# Point mutations in a nanobody against a DUF6876 protein

Target, a DUF6876 domain-containing protein from Burkholderiaceae: MSNAQQPITNGNDENRGGSSAPQALTTADDATHLKDGTIDANNLRTALRHFTGTENLYGLGVLFRNAVYTDGVHFLIQSAQCAWFVTDSMAWVAQKVPGRNYDDGFMTVELHPQADGGAELLITDGNGKTLYTQRYTSHTFPLNEGIKLYAVWGETSRGPCWYLMLTSEY

Starting nanobody (VHH): EVQLVESGGGLVQPGGSLRLSCAASGFTFRNYAMSWVRQAPGKGLEWIGRIDPDSITEYNPSLQSLVTISRDNSKNTLYLQMNSLRAEDTATYYCARFDFLSRSNDYWGQGTTVTVSS

The site spans target strands bearing Phe106, Lys148, Tyr150 and Tyr163, the loop around Asp104, and the last residue, Tyr170. All structures and binding changes here are computational predictions, with nothing measured in the lab.

Each mutant is compared with the template, the best design so far. Numbering is sequential along each chain and follows no antibody scheme.

## 1. R103Y

Q: What happens when tyrosine replaces Arg103 in the nanobody's CDR3?

A: R103Y is predicted to impair binding. Arg103 hydrogen-bonds to the backbone of target Thr52 and Glu169, whereas the mutant has no reliable placement on the target. A single hydroxyl on a rigid ring probably cannot replace arginine's several donors.

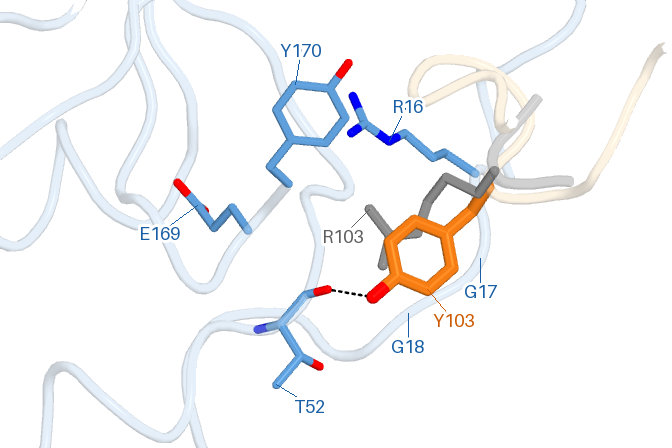
R103Y near target Thr52 and Glu169, with the old side chain gray, the new one orange and target residues blue. Each close-up shows one of several predicted models, with close polar atoms joined by dashes; the discussion ignores those that don't recur across predictions.

## 2. A33F

Q: How does phenylalanine compare with Ala33 in CDR1?

A: Predicted binding is much weaker with A33F. Ala33 rests against target Tyr170, and the mutant's bound position is uncertain. The space that holds a methyl group is likely too small for a phenyl ring.

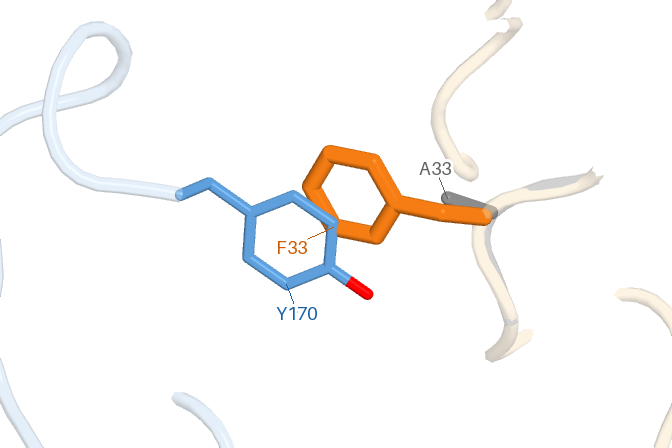
A33F beside target Tyr170, with the mutant laid onto the template's pose.

## 3. P53T

Q: What does threonine do in place of Pro53 in CDR2?

A: P53T comes out far behind in the prediction. Proline nestles against target Phe106 and Tyr170, while threonine yields no dependable complex. A polar hydroxyl may suit these rings poorly, and losing proline may also loosen the loop.

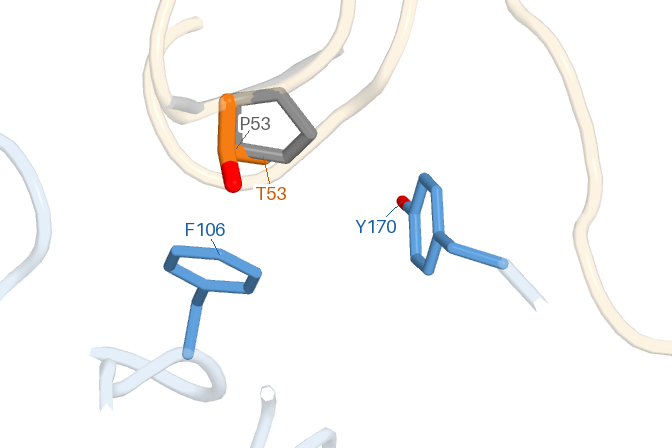
P53T overlaid on the template's pose, with target Phe106 and Tyr170.

## 4. N31D

Q: What if Asn31 in CDR1 becomes aspartate?

A: N31D sharply lowers predicted affinity. Asn31 lies against target Asp104 and Gly105. The mutant's contacts cannot be assigned with confidence, but the two side chains are similar in shape, so repulsion between the new negative charge and Asp104 is a plausible cause.

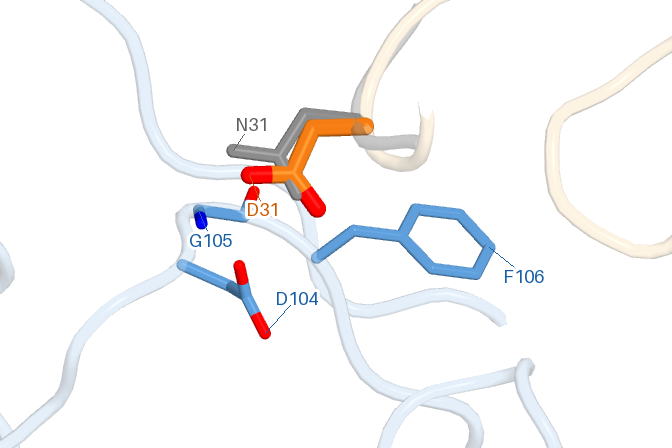
N31D overlaid on the template's pose, near target Asp104 and Gly105.

## 5. F100M

Q: How does methionine fare in place of Phe100 in CDR3?

A: With F100M, predicted binding is greatly reduced. Phe100 sits among target Val152, Trp153, Gly154, Tyr163, Met165 and Tyr170, and no convincing arrangement emerges for the mutant. Methionine is also hydrophobic, which suggests that this patch needs the broad, flat shape of a ring.

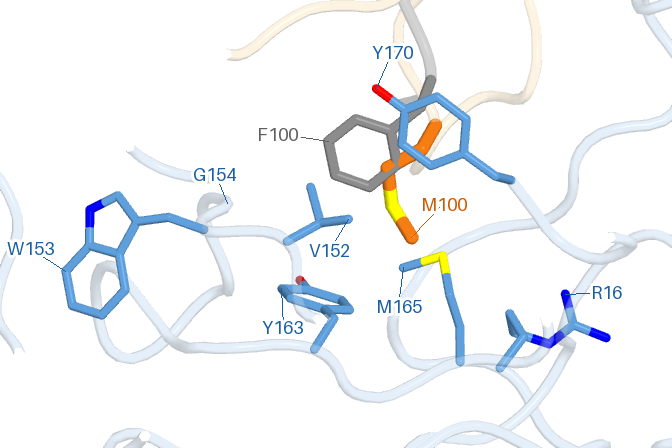
F100M among target Val152, Trp153, Tyr163, Met165 and Tyr170.

## 6. R103I

Q: What is the effect of isoleucine at CDR3 position 103?

A: R103I is predicted to impair binding severely. Isoleucine's side chain cannot make arginine's hydrogen bonds to the backbone of target Thr52 and Glu169. That may be why the mutant finds no clear position on the target.

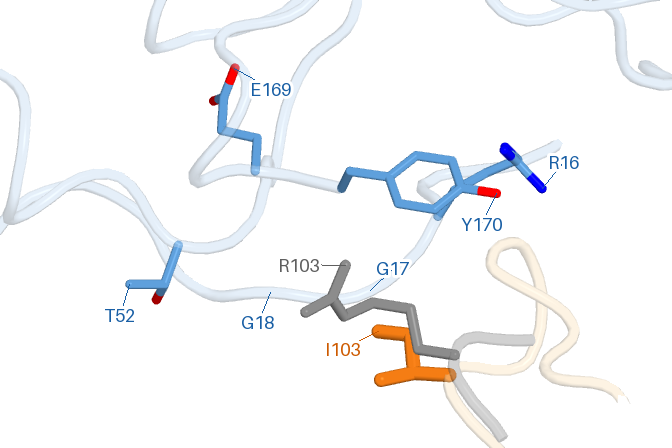
R103I overlaid on the template's pose, near target Thr52 and Glu169.

## 7. L101H

Q: What follows from exchanging Leu101 in CDR3 for histidine?

A: Predicted affinity is far lower for L101H. Leucine touches target Arg16, Gly154 and Tyr163, while histidine's partners remain unresolved. Its flatter, more polar side chain may cover this surface less well.

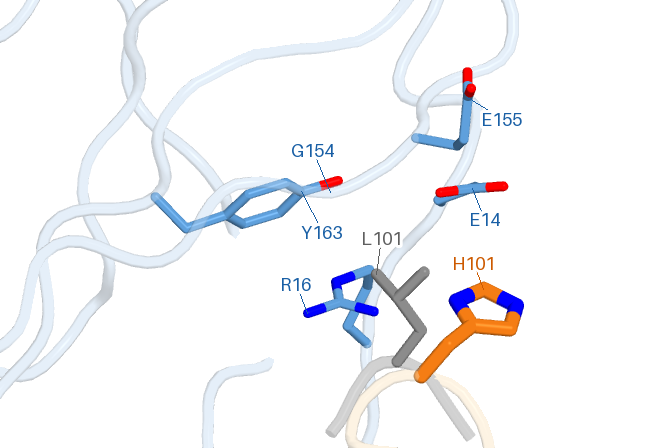
L101H overlaid on the template's pose, with target Arg16, Gly154 and Tyr163.

## 8. P53Y

Q: How does an aromatic side chain behave at CDR2 position 53?

A: P53Y leaves predicted binding much weaker. Tyrosine could in principle stack with proline's partners, target Phe106 and Tyr170, but the mutant does not dock reliably. Together with P53T, this suggests a need for proline's compact shape or its constraint on the backbone.

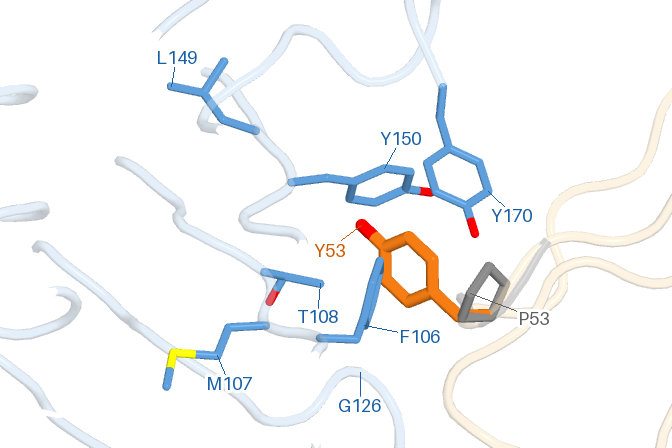
P53Y overlaid on the template's pose, among target Phe106, Tyr150 and Tyr170.

## 9. F100D

Q: What happens with aspartate at CDR3 position 100?

A: F100D falls far behind in the prediction. It removes the ring that contacts target Val152, Tyr163, Met165 and their neighbours, and the resulting complex is uncertain. As with methionine, the lost shape probably matters, and burying a charge would add a further cost.

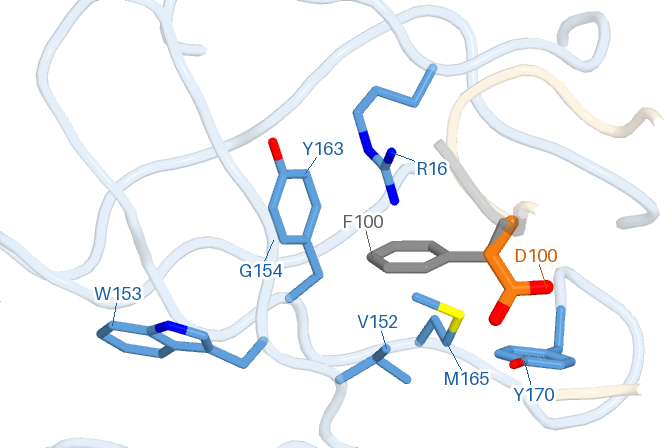
F100D overlaid on the template's pose, facing target Val152, Tyr163 and Met165.

## 10. D54Y

Q: What does tyrosine do in place of Asp54 in CDR2?

A: Predicted binding is strongly reduced by D54Y. Asp54 forms a salt bridge with target Lys148 and lies against Phe106 and Tyr150. The mutant cannot be placed with confidence, perhaps because tyrosine both removes the charge pair and adds bulk.

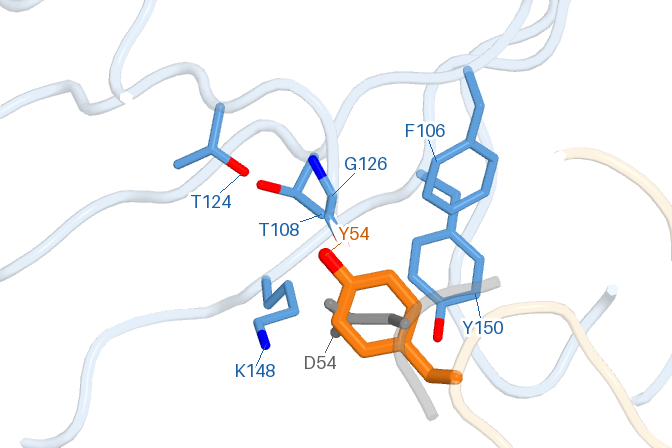
D54Y near target Phe106, Lys148 and Tyr150.

## 11. F98Y

Q: What comes of adding a hydroxyl to Phe98 in CDR3?

A: F98Y is predicted to improve binding, and this mutant becomes the template. Phe98 has no consistent contact with the target, whereas Tyr98 leans against target Tyr170. Elsewhere, nanobody Asp54 gains a contact with target Gly126 and a hydrogen bond to Tyr150. The benefit may therefore combine the direct contact with better seating of CDR2.

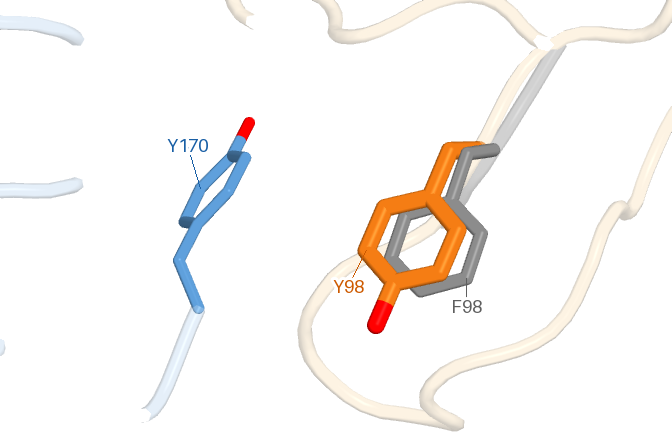
F98Y beside target Tyr170.

## 12. R103D

Q: What if the charge at CDR3 position 103 is reversed?

A: R103D gives much lower predicted affinity. In this template, Arg103 hydrogen-bonds to the backbone of target Thr52, Glu169 and Tyr170 and touches Gly53. The mutant has no well-defined binding mode. Like tyrosine and isoleucine, aspartate lacks arginine's array of donors, and it may also be repelled by Glu169.

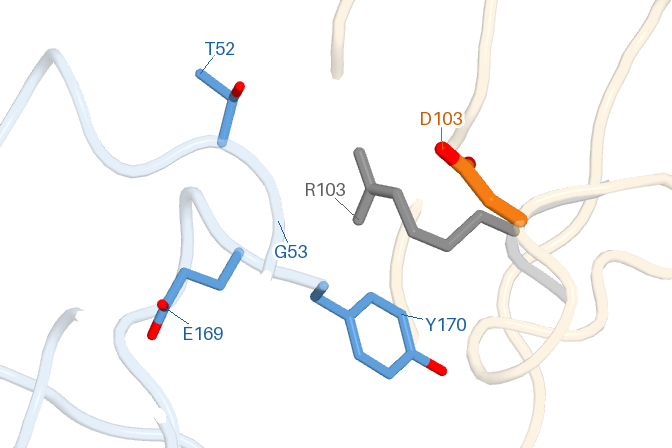
R103D overlaid on the template's pose, with target Thr52, Gly53, Glu169 and Tyr170.

## 13. T28K

Q: How does lysine compare with Thr28 in CDR1?

A: Predicted binding is weaker with T28K. Thr28 only grazes target Asp104, while Lys28 hydrogen-bonds to the backbone of target Asp103. However, the nanobody shifts, and its Asp54 loses the contact with target Gly126 and the hydrogen bond to Tyr150. The new bond at the edge seems not to repay these losses.

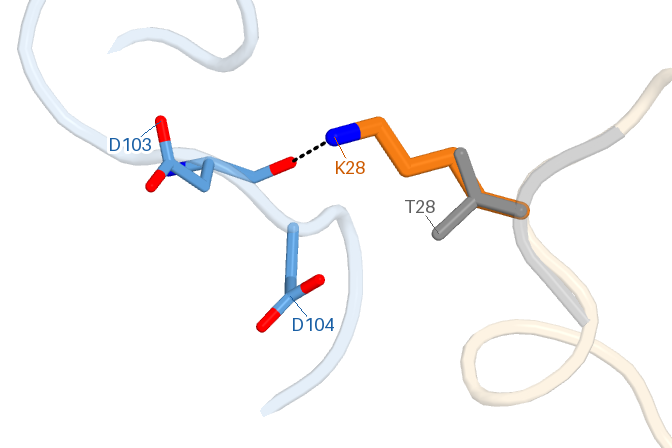
T28K near target Asp103 and Asp104, with the template laid onto the mutant's pose.

## 14. I56D

Q: What is the effect of replacing Ile56 in CDR2 with aspartate?

A: I56D comes out ahead in the prediction and joins F98Y in the template. Isoleucine only brushes target Lys148 and Tyr150. Aspartate forms a salt bridge with Lys148, accompanied by a shift in the nanobody's position. This lysine now has two acidic partners, nanobody Asp54 and Asp56, which likely suits it better than a hydrocarbon neighbour.

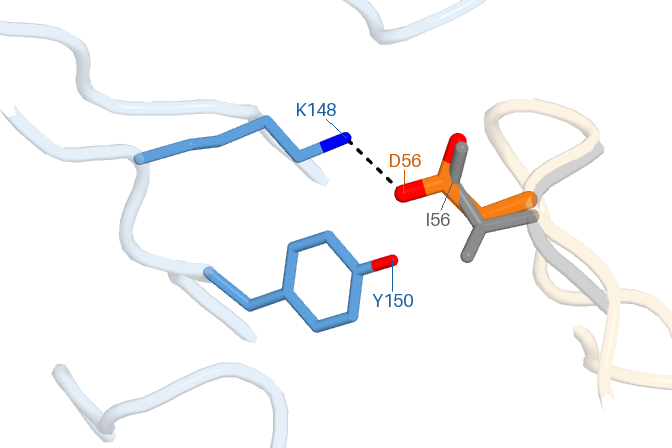
I56D beside target Lys148 and Tyr150.

## 15. A33G

Q: What happens when Ala33 in CDR1 becomes glycine?

A: Predicted affinity is higher with A33G, so it too is carried forward. Alanine both presses against target Tyr170 and hydrogen-bonds to it through the nanobody backbone. Glycine keeps only the hydrogen bond, and the nanobody repositions. Read alongside A33F, this suggests that space here is so tight that even a methyl group hinders the fit.

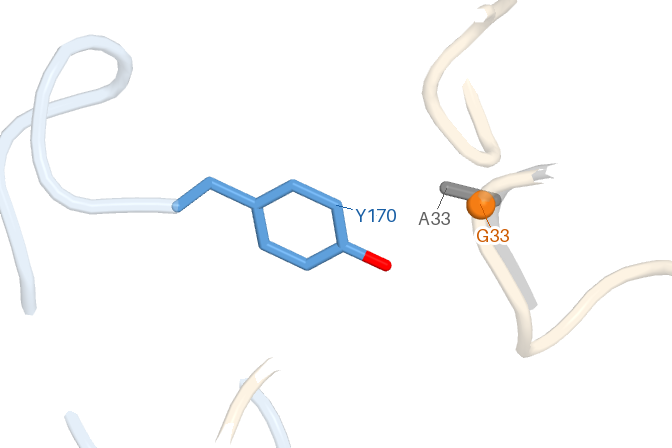
A33G beside target Tyr170.

## 16. R50W

Q: How does tryptophan fare in place of Arg50 in CDR2?

A: R50W is predicted to impair binding greatly. Both side chains contact target Tyr170, but in the mutant, nanobody Asp54 loses its contacts with target Thr108 and Gly126 and its hydrogen bond to Tyr150. The rigid indole may keep its local contact while unseating another part of CDR2.

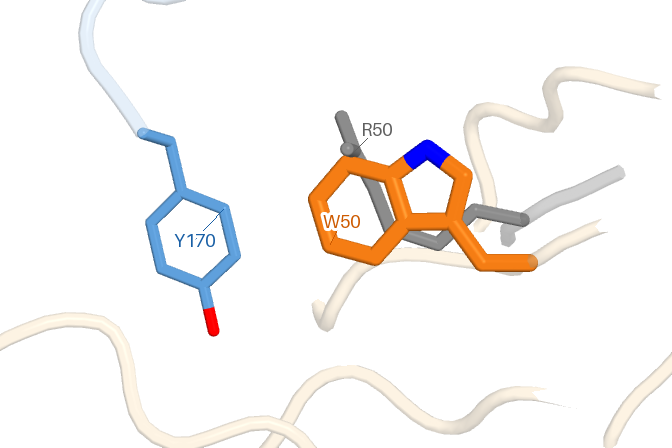
R50W beside target Tyr170.

## 17. Y32V

Q: What does valine do in place of Tyr32 in CDR1?

A: Predicted binding is essentially unchanged by Y32V, and the template keeps tyrosine. Either residue makes only glancing contact with target Tyr170, so this side chain appears to contribute little to the interface.

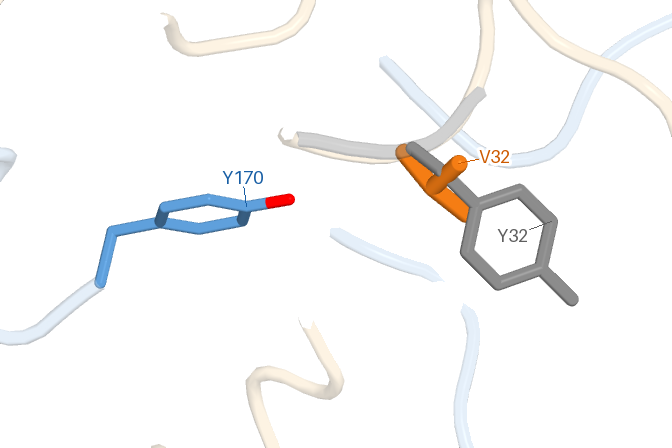
Y32V near target Tyr170.

## 18. F100Y

Q: What comes of adding a hydroxyl to Phe100 in CDR3?

A: F100Y comes out behind in the prediction. Tyrosine still meets target Tyr163, Met165 and Tyr170 but loses Val152, Trp153 and Gly154. Nanobody Arg103 gains a contact with target Arg16, while nanobody Tyr98 loses a hydrogen bond it makes in the template to the Tyr170 backbone. The hydroxyl probably keeps the ring from settling fully into this largely nonpolar patch.

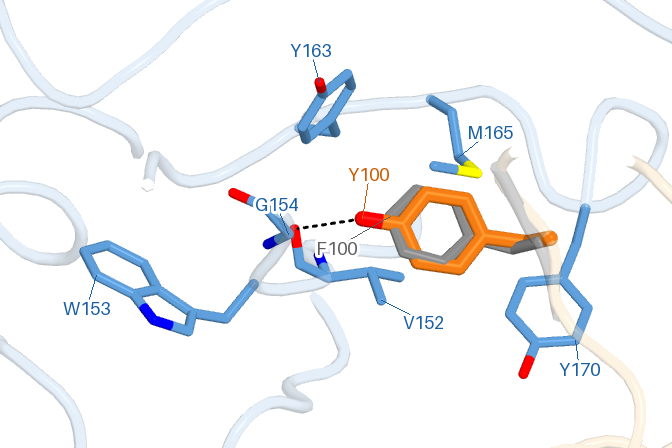
F100Y among target Val152, Trp153, Tyr163, Met165 and Tyr170, with the template laid onto the mutant's pose.

## The best design and what the target favors

The best design carries A33G, I56D and F98Y, and its predicted binding is far stronger than that of the starting nanobody, with a confidently modelled interface.

Final sequence: EVQLVESGGGLVQPGGSLRLSCAASGFTFRNYGMSWVRQAPGKGLEWIGRIDPDSDTEYNPSLQSLVTISRDNSKNTLYLQMNSLRAEDTATYYCARYDFLSRSNDYWGQGTTVTVSS

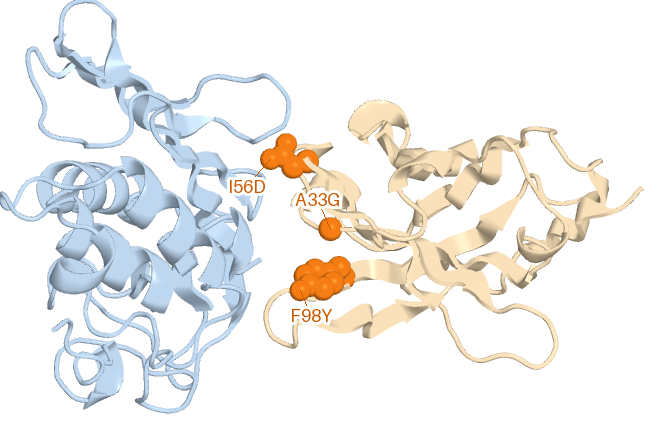
The final complex, with the target pale blue, the nanobody pale orange and the side chains that differ from the start as orange spheres.

The predictions favor a binder that closely surrounds target Tyr170. Nanobody Arg50, Asp52, Pro53, Tyr98 and Phe100 all lie against it, and Tyr98 and the Gly33 backbone add hydrogen bonds. Among the residues tried, the preferences are glycine at 33, proline at 53 and tyrosine at 98. The patch around target Tyr163 and Met165 favors nonpolar partners, with phenylalanine at 100 and leucine at 101.

Around this centre, the predictions favor matched charges and hydrogen bonds. Nanobody Asp54 and Asp56 pair with target Lys148, and Asp52 and Asp54 hydrogen-bond to target Tyr150. Nanobody Arg30 and a neutral Asn31 face target Asp104, while Arg103 reaches the target backbone at Thr52 and Glu169.

The predictions disfavor large aromatic side chains at nanobody positions 33, 50, 53 and 54, negative charge at 31, 100 and 103, and added polarity at 100 and 101. They also argue against gaining a peripheral contact at the expense of those that Asp54 already makes.